# Reading a Binder Interface on NlpE, Side Chain by Side Chain

The target is the copper resistance protein NlpE, an outer-membrane lipoprotein that helps bacteria sense envelope stress. The binder is a designed miniprotein of 90 residues. All structures and outcomes here are computed by a prediction model, not measured, and real binding may differ.

Target sequence: MRYFLIITGLVLFACRQPHHAAKTPGNTASTRLPPQSTWINYTGILPCADCNGILTTLSLEEQGPGGGQFFKLKEVYQGVKGKDQTFNSDGIYVIIPGPSDNPDAVIIQLNPDKDQNLQRFYKKVGESELQQLDKDKQPIQSTLNYSLKKTG

Starting binder sequence: GEEEERRRRRRRRDRYLARLLEEVLRELREGAGRLSGPLEVDHHADARGFELRIRYEGRELVIRMLDEEISDDDPAPREALRRFFEEILQ

Structure prediction before any mutation:
């Protein structure tokens, strides 16, 4: 890594590029895309043992202007004695491959740089669904629905 | 080195924040029936430290600590949480 991307940074290059490609400051749309940030939202009601459900909204930033991959997470514990309790958090996420028994899986890991109790893991299922995994990145052993669906 | 020390401080702050959140969840599990309205918890951690903010009916608790201020044995943030919940749960 180069400059300040010391630990996690990394970049790729699978591009093999042509090498030196002269970088032009001007806008050449097809050869240099400006940095853009798109937020993708996934929503679902996840199981809760002592409430009606956890209305969960996970927002993932794909390639922001600063180059980061940030998330925002909102969890609403619904109907705890008729009242809702809301938890909001944010951080960075990374995309990692699945474990050896499912290496082609695409797993989103929230807070890879933080304590394990603050981490969350989701497997991408198709283009519009995330399935929550347990702390060992395995499917949660349950007949209940642990999926979030893309909403926009 | 300095980089290893910074990583160590961040891990410590993250463990500390996680424990505070567990305490919040425990208070809510035991006392939510005594709340008269919704409660909101925001938490954020960055390169310098963390902030935990709890809001309930015009009352607010803010715990903000820099990484170098955090000690595993410091009881003050947990005491502040306890007093806040005692006040709002009565």
């Amino acid at each position: 890594m180069r400059y300040f991307l010391i630990i996690t940074g990394l970049v790729l290059f699978a591009c093999r590029q042509p090498h030196h490609a002269a970088k032009t400051p001007g806008n050449t749309a097809s050869t240099r895309l400006p940095p853009q940030s798109t937020w993708i939202n996934y929503t679902g009601i996840l199981p809760c043992a002592d409430c009606n459900g956890i209305l969960t909204t996970l927002s993932l930033e794909e390639q922001g202007p600063g180059g980061g991959q940030f998330f925002k997470l909102k969890e609403v514990y619904q109907g705890v004695k008729g009242k809702d309790q809301t938890f909001n958090s944010d951080g960075i996420y990374v995309i990692i491959p699945g474990p050896s028994d499912n290496p082609d899986a695409v797993i989103i890991q929230l807070n890879p740089d933080k304590d394990q109790n603050l981490q969350r893991f989701y497997k991408k299922v198709g283009e519009s669904e995330l399935q929550q995994l347990d702390k060992d990145k395995q499917p949660i052993q349950s007949t209940l629905n642990y999926s979030l669906k893309k909403t926009g | 080195g300095e980089e290893e020390e910074r990583r160590r401080r961040r891990r410590r702050r993250d463990r500390y924040l996680a424990r505070l959140l567990e305490e919040v969840l425990r208070e809510l599990r035991e006392g939510a029936g005594r709340l008269s309205g919704p409660l909101e918890v925001d938490h954020h951690a960055d390169a310098r430290g963390f902030e935990l903010r709890i809001r309930y009916e015009g009352r607010e608790l803010v715990i903000r600590m820099l990484d170098e201020e955090i000690s595993d044995d410091d009881p003050a943030p947990r005491e502040a949480l306890r007093r806040f919940f005692e006040e709002i749960l009565q």

## The site and the starting contacts

The binder meets the target in two ways. Its first strand, Leu39 to His44, lines up with the target strand running from Asp84 to Asp90, with backbone hydrogen bonds to target Asp84, Thr86 and Asn88. Its first helix lies across target Phe87, Gln85 and Val80, and its early turns reach Lys114, Asp115 and Leu118. Each round below edits the best design so far, and an edit is carried forward only if the result is predicted to bind better.

## Helix, loop and strand

Round 1 makes three edits: Ala18 to Gln on the helix, Leu35 to Tyr in the loop after it, and Asp42 to Tyr on the strand. Here's the takeaway for the trio: predicted binding deteriorates badly, and the edits are dropped. Ala18 rests on target Leu118, while Gln18 leans on Asn117. Asp42 hydrogen-bonds to Asn88, while Tyr42 lies against Asn88 and bonds to Asp90. Binder Glu40 loses its contacts with Thr86 and Asn88. Bulkier side chains may disturb the strand's fit, but the round cannot say which edit matters.

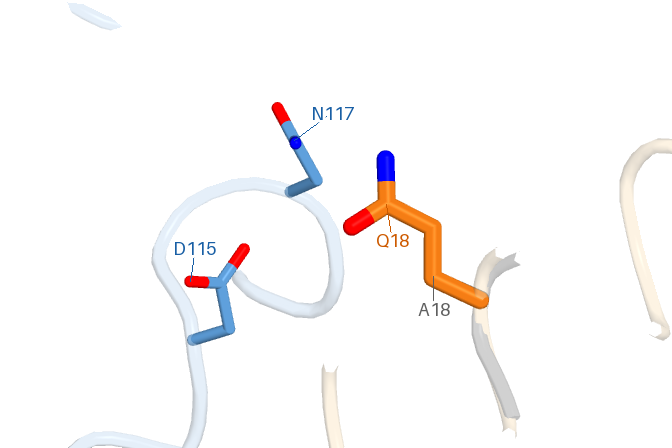
Ala18 to Gln on the binder, with the old side chain gray, the new one orange, and target Asp115 and Asn117 blue. These views use one predicted model apiece and draw its polar contacts as dashes; the text counts only contacts that most of the models share.

## The inner face of the helix

Round 2 edits Leu28 to Glu, mid-helix. The edit makes predicted binding much weaker, so Leu28 stays. Leu28 covers target Gln85 and Phe87; Glu28 keeps only Gln85. A likely reason is that a charged group is a poor partner for an aromatic ring. New contacts from Leu21 to Phe87 and Leu25 to Tyr77 don't make up for it.

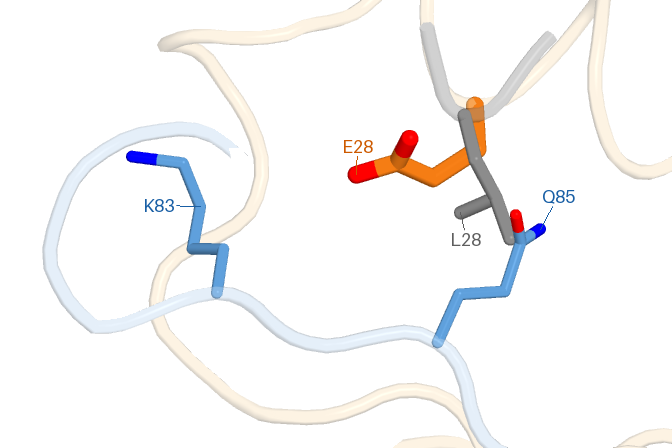
Leu28 to Glu on the binder, near target Lys83 and Gln85.

Round 3 edits Arg29 to Gly, one residue along the helix. In this variant, the predicted bond with the target is weaker than in the best design so far, and Arg29 is retained. Arg29 only grazes target Asp50, and Gly29 reaches nothing. Losing a positive charge near an acidic residue may contribute, though so slight a contact explains little by itself.

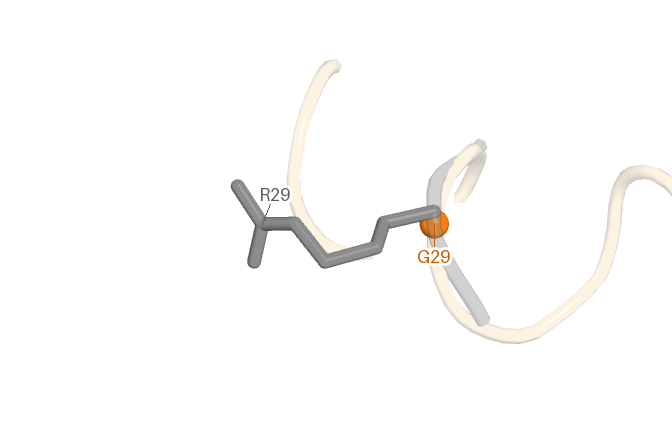
Arg29 to Gly on the binder, with no target residue close enough to be drawn.

Round 4 edits Gly33 to Arg, near the helix's end. With this edit, the overall complex seems about as tightly bound in the prediction, so the best design doesn't change. Gly33 brushes target Lys81; at Arg33 the residue's backbone hydrogen-bonds to Lys83. Arg29 gains a salt bridge with Asp50, but Ala32 loses Val80. The new side chain's charge finds no partner of its own, which may be why nothing is gained.

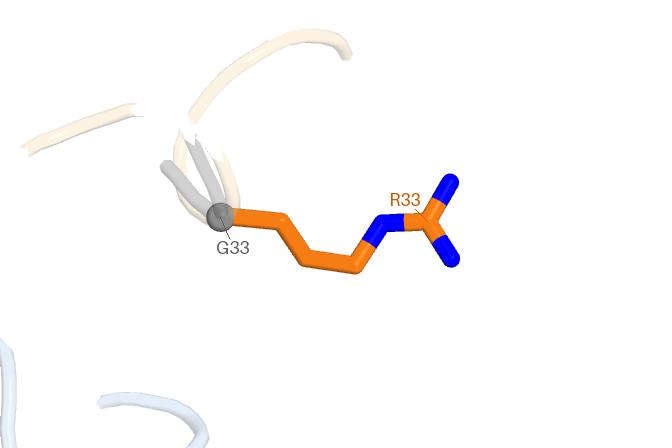
Gly33 to Arg on the binder, with no target residue close enough to be drawn.

## The pairing strand

Round 5 edits Asp42 to Ser, in the middle of the strand. Here's the takeaway for Asp42 to Ser: predicted binding improves, and Ser42 joins the best design. Both side chains hydrogen-bond to target Asn88. Serine does so without a negative charge, plausibly an advantage with target Asp90 nearby. Pro38 now touches Asp84, although Ala18 loses Leu118, and Val24 and Leu28 lose Phe87.

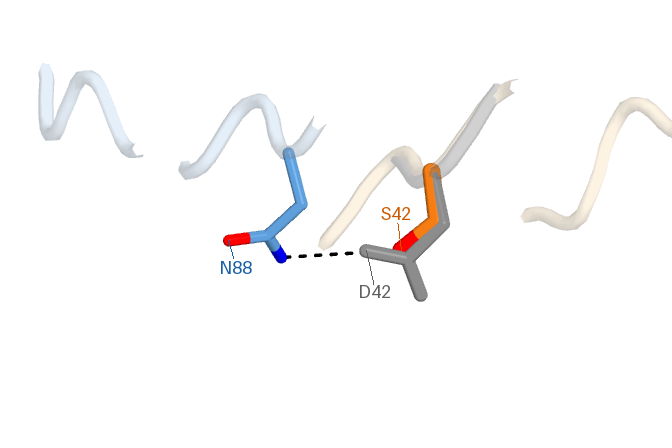
Asp42 to Ser on the binder, beside target Asn88.

## The third strand and the loop beyond

Round 6 combines Gly33 to Asp on the helix, Val62 to Tyr on the third strand and Glu69 to Ser in a loop. Together they make predicted binding much weaker, and none is kept. Asp33 settles against target Lys81, a reasonable pairing of opposite charges. Val62 and Glu69, however, give up slight contacts with target Ile6 and Val11, and Pro38 loses Asp84. The blame can't be divided among the three.

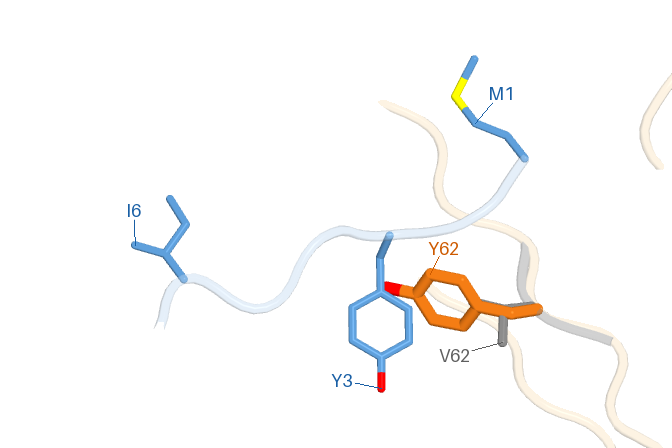
Val62 to Tyr on the binder, near target Met1, Tyr3 and Ile6.

Round 7 edits Glu69 to Ile alone. In this variant, the predicted bond with the target is far weaker than in the best design so far, and Glu69 remains. The glancing contact with target Val11 disappears, as does Pro38's with Asp84, while Leu28 regains Phe87 and Arg29 pairs with Asp50. These contacts don't account for so large a drop.

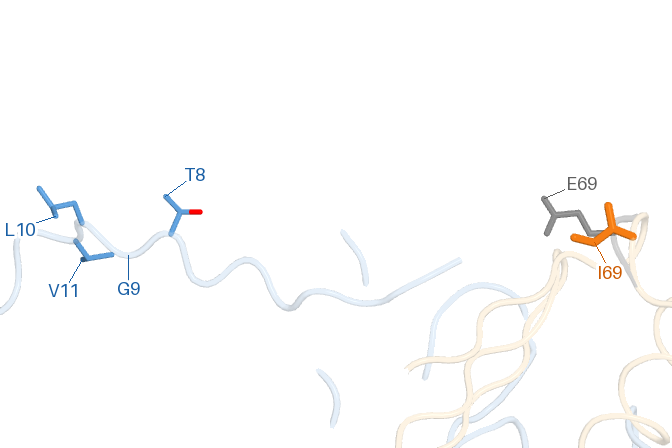
Glu69 to Ile on the binder, near target Thr8, Gly9, Leu10 and Val11.

## The loop between helix and strand

Round 8 edits Leu35 to Gln. With this edit, the overall complex seems much more loosely bound in the prediction, and Leu35 is restored. Yet Leu35 merely skims target Lys83 and Gln85, whereas Gln35 rests on Lys83 and hydrogen-bonds to Gln85. Pro38 does lose Asp84, but the contacts as a whole leave the result unexplained. A new hydrogen bond is no guarantee of a better complex.

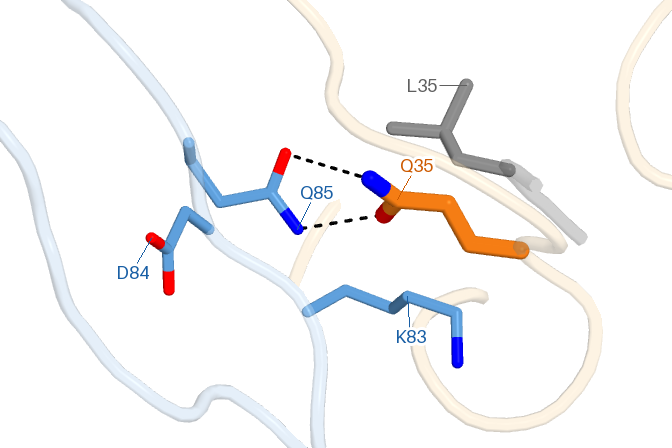
Leu35 to Gln on the binder, near target Lys83, Asp84 and Gln85.

## Around target Phe87

Round 9 edits Leu25 to Arg, on the helix. Here's the takeaway for Leu25 to Arg: predicted binding holds roughly steady, so the edit isn't adopted. Both side chains lie against target Phe87. Arginine's long carbon chain can keep that contact, while its charge sits near target Arg120; the two effects may cancel.

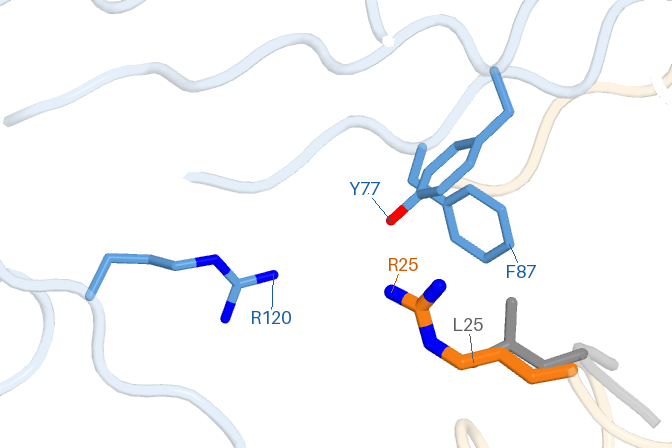
Leu25 to Arg on the binder, near target Tyr77, Phe87 and Arg120.

Round 10 combines Leu21 to Val on the helix, Leu35 to Gln in the loop and Glu40 to Leu on the strand. The set makes predicted binding much weaker, and the best design stands. The model can't place this variant reliably, so there are no new contacts to interpret. Before the edits, Glu40 lies along target Thr86 and hydrogen-bonds to Asn88, a bond leucine's side chain can't make. Leu35 to Gln was already damaging alone, so the other two can't be judged.

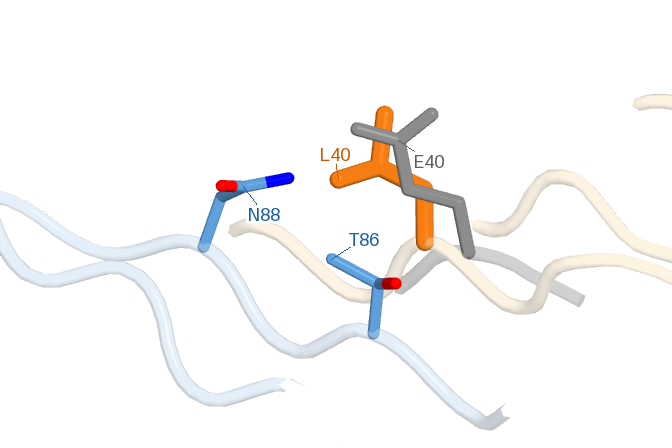
Glu40 to Leu on the binder, near target Thr86 and Asn88.

Round 11 combines Leu25 to Arg on the helix, Pro38 to Asp just before the strand and Ala45 to Ser near the strand's end. In this variant, the predicted bond with the target is stronger than in the best design so far, and all three edits are carried forward. Arg25 keeps Phe87 and adds a hydrogen bond to target Tyr77, still near Arg120. Asp38 hydrogen-bonds to the backbone of Asp84, perhaps offsetting the closeness of two negative charges. Residue 45 grazes Lys114 before and after. Since Leu25 to Arg alone changed little, the gain seems to need at least one of the other edits, but which one is unresolved.

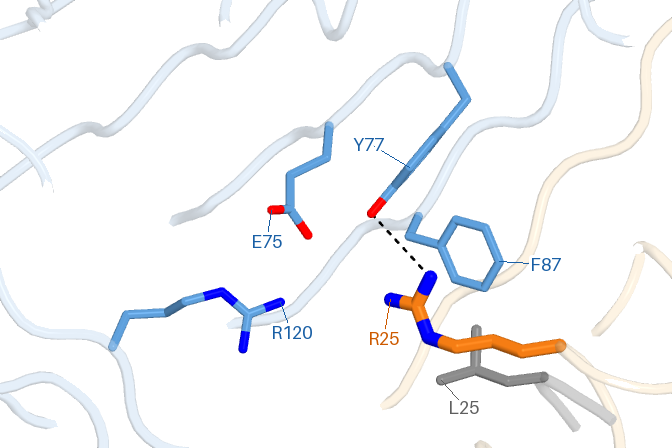
Leu25 to Arg on the binder, near target Glu75, Tyr77, Phe87 and Arg120.

## Away from the main contacts

Round 12 edits Pro75 to Glu, on the second helix. With this edit, the overall complex seems about as tightly bound in the prediction, and Pro75 stays. Neither side chain has a lasting contact with the target, which fits the flat result.

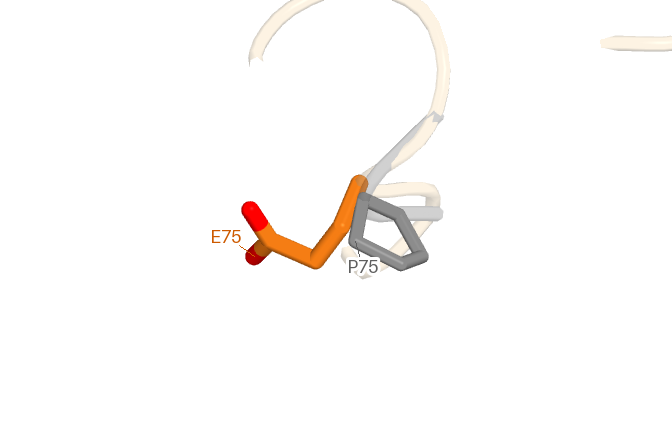
Pro75 to Glu on the binder, with no target residue close enough to be drawn.

Round 13 edits Leu61 to Val, on the third strand. Here's the takeaway for Leu61 to Val: predicted binding is roughly unchanged, and Leu61 stays. The shorter valine gives up a faint contact with target Tyr3, which evidently counts for little in the model.

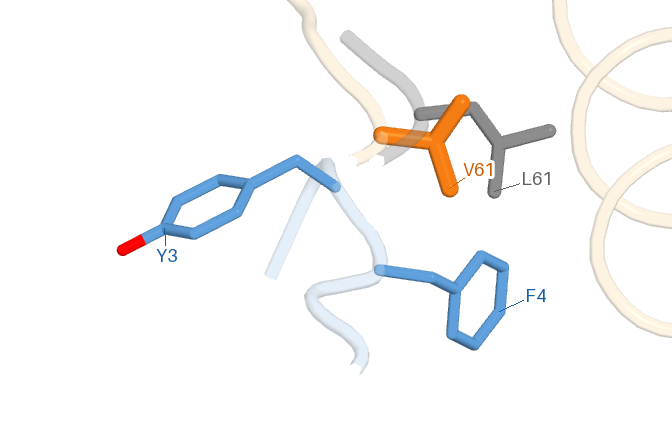
Leu61 to Val on the binder, near target Tyr3 and Phe4.

## The first turns of the helix

Round 14 edits Asp14 to Ser. It makes predicted binding stronger, and Ser14 enters the best design. Asp14 sits against target Lys114; Ser14 keeps that contact, adds Asp115 and hydrogen-bonds to Asp115's backbone. Nearby, binder Arg10 forms a salt bridge with target Asp113. Removing a negative charge from an acidic neighborhood is a plausible reason.

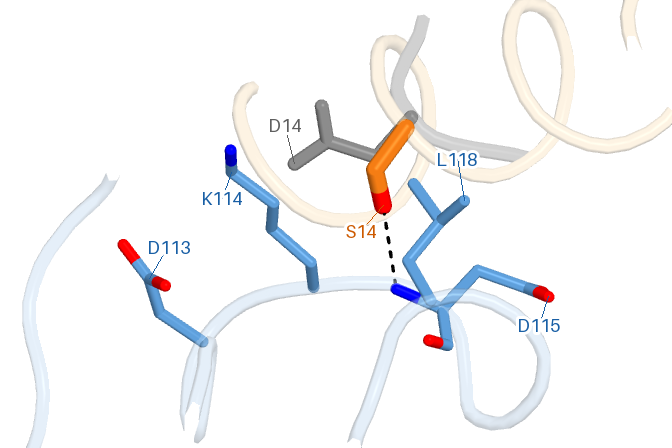
Asp14 to Ser on the binder, near target Asp113, Lys114, Asp115 and Leu118.

Round 15 combines Leu21 to Arg and Gly33 to Ala on the helix with Ser42 to Glu on the strand. In this variant, the predicted bond with the target is far weaker than in the best design so far, and all three edits are discarded. Again the model settles on no dependable placement, so contacts can't explain the fall. Glu42 does bring a negative charge back to the strand, but its share is unknown.

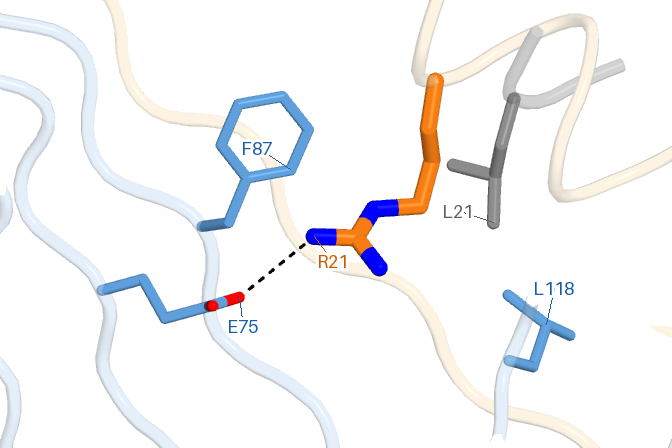
Leu21 to Arg on the binder, near target Glu75, Phe87 and Leu118.

Round 16 edits Ala18 to Val. With this edit, the overall complex seems about as tightly bound in the prediction, and Ala18 stays. Alanine touches target Asp115 and Leu118; valine keeps both and adds Asn117. The extra bulk fits, but the added contact, with a polar residue, may be worth little.

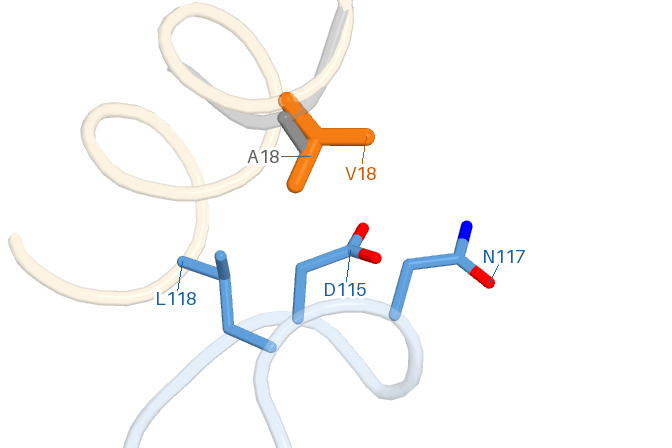
Ala18 to Val on the binder, near target Asp115, Asn117 and Leu118.

## The best design overall

The best design is the one reached in round 14. It differs from the start by Asp14 to Ser, Leu25 to Arg, Pro38 to Asp, Asp42 to Ser and Ala45 to Ser, and is predicted to bind far better than the start.

Final binder sequence: GEEEERRRRRRRRSRYLARLLEEVRRELREGAGRLSGDLEVSHHSDARGFELRIRYEGRELVIRMLDEEISDDDPAPREALRRFFEEILQ

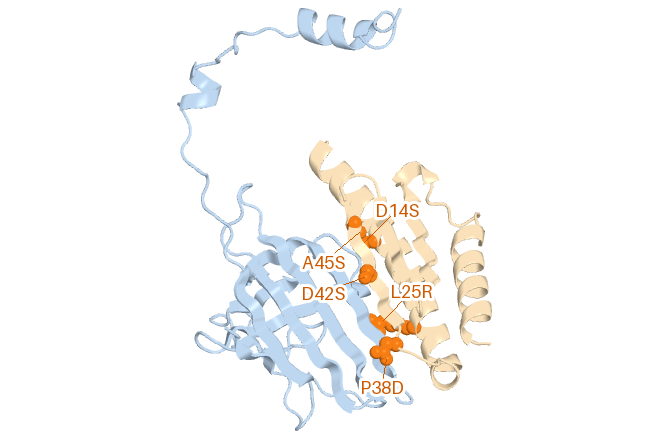
The whole final complex, with the target pale blue, the binder pale orange, and the side chains that differ from the start shown as orange spheres.

## What this target wants from a binder

The predictions favor a strand that pairs with target Asp84, Thr86 and Asn88 through its backbone, as residues 39, 41 and 43 do. At position 42, they favor a small, neutral, polar side chain that bonds to Asn88; tyrosine and glutamate there appear only in failed combinations. Glu40, which also bonds to Asn88, is best left alone, though its replacement was never tested singly.

Near target Asp113 and Asp115, they favor a small polar residue at 14 and a positive one at 10. Position 18 accepts alanine or valine; glutamine appears only in a failed set. Position 28 calls for a greasy side chain rather than glutamate, while 25 accepts leucine or arginine, both of which can lie against Phe87. Arg29 is worth keeping. Asp38 belongs to a successful set, but its own share is unproven.

Two cautions rest on results the contacts don't explain: avoid glutamine at 35 and isoleucine at 69. The general lesson is to match charge to the local surface, and not to assume that one more contact means a tighter complex.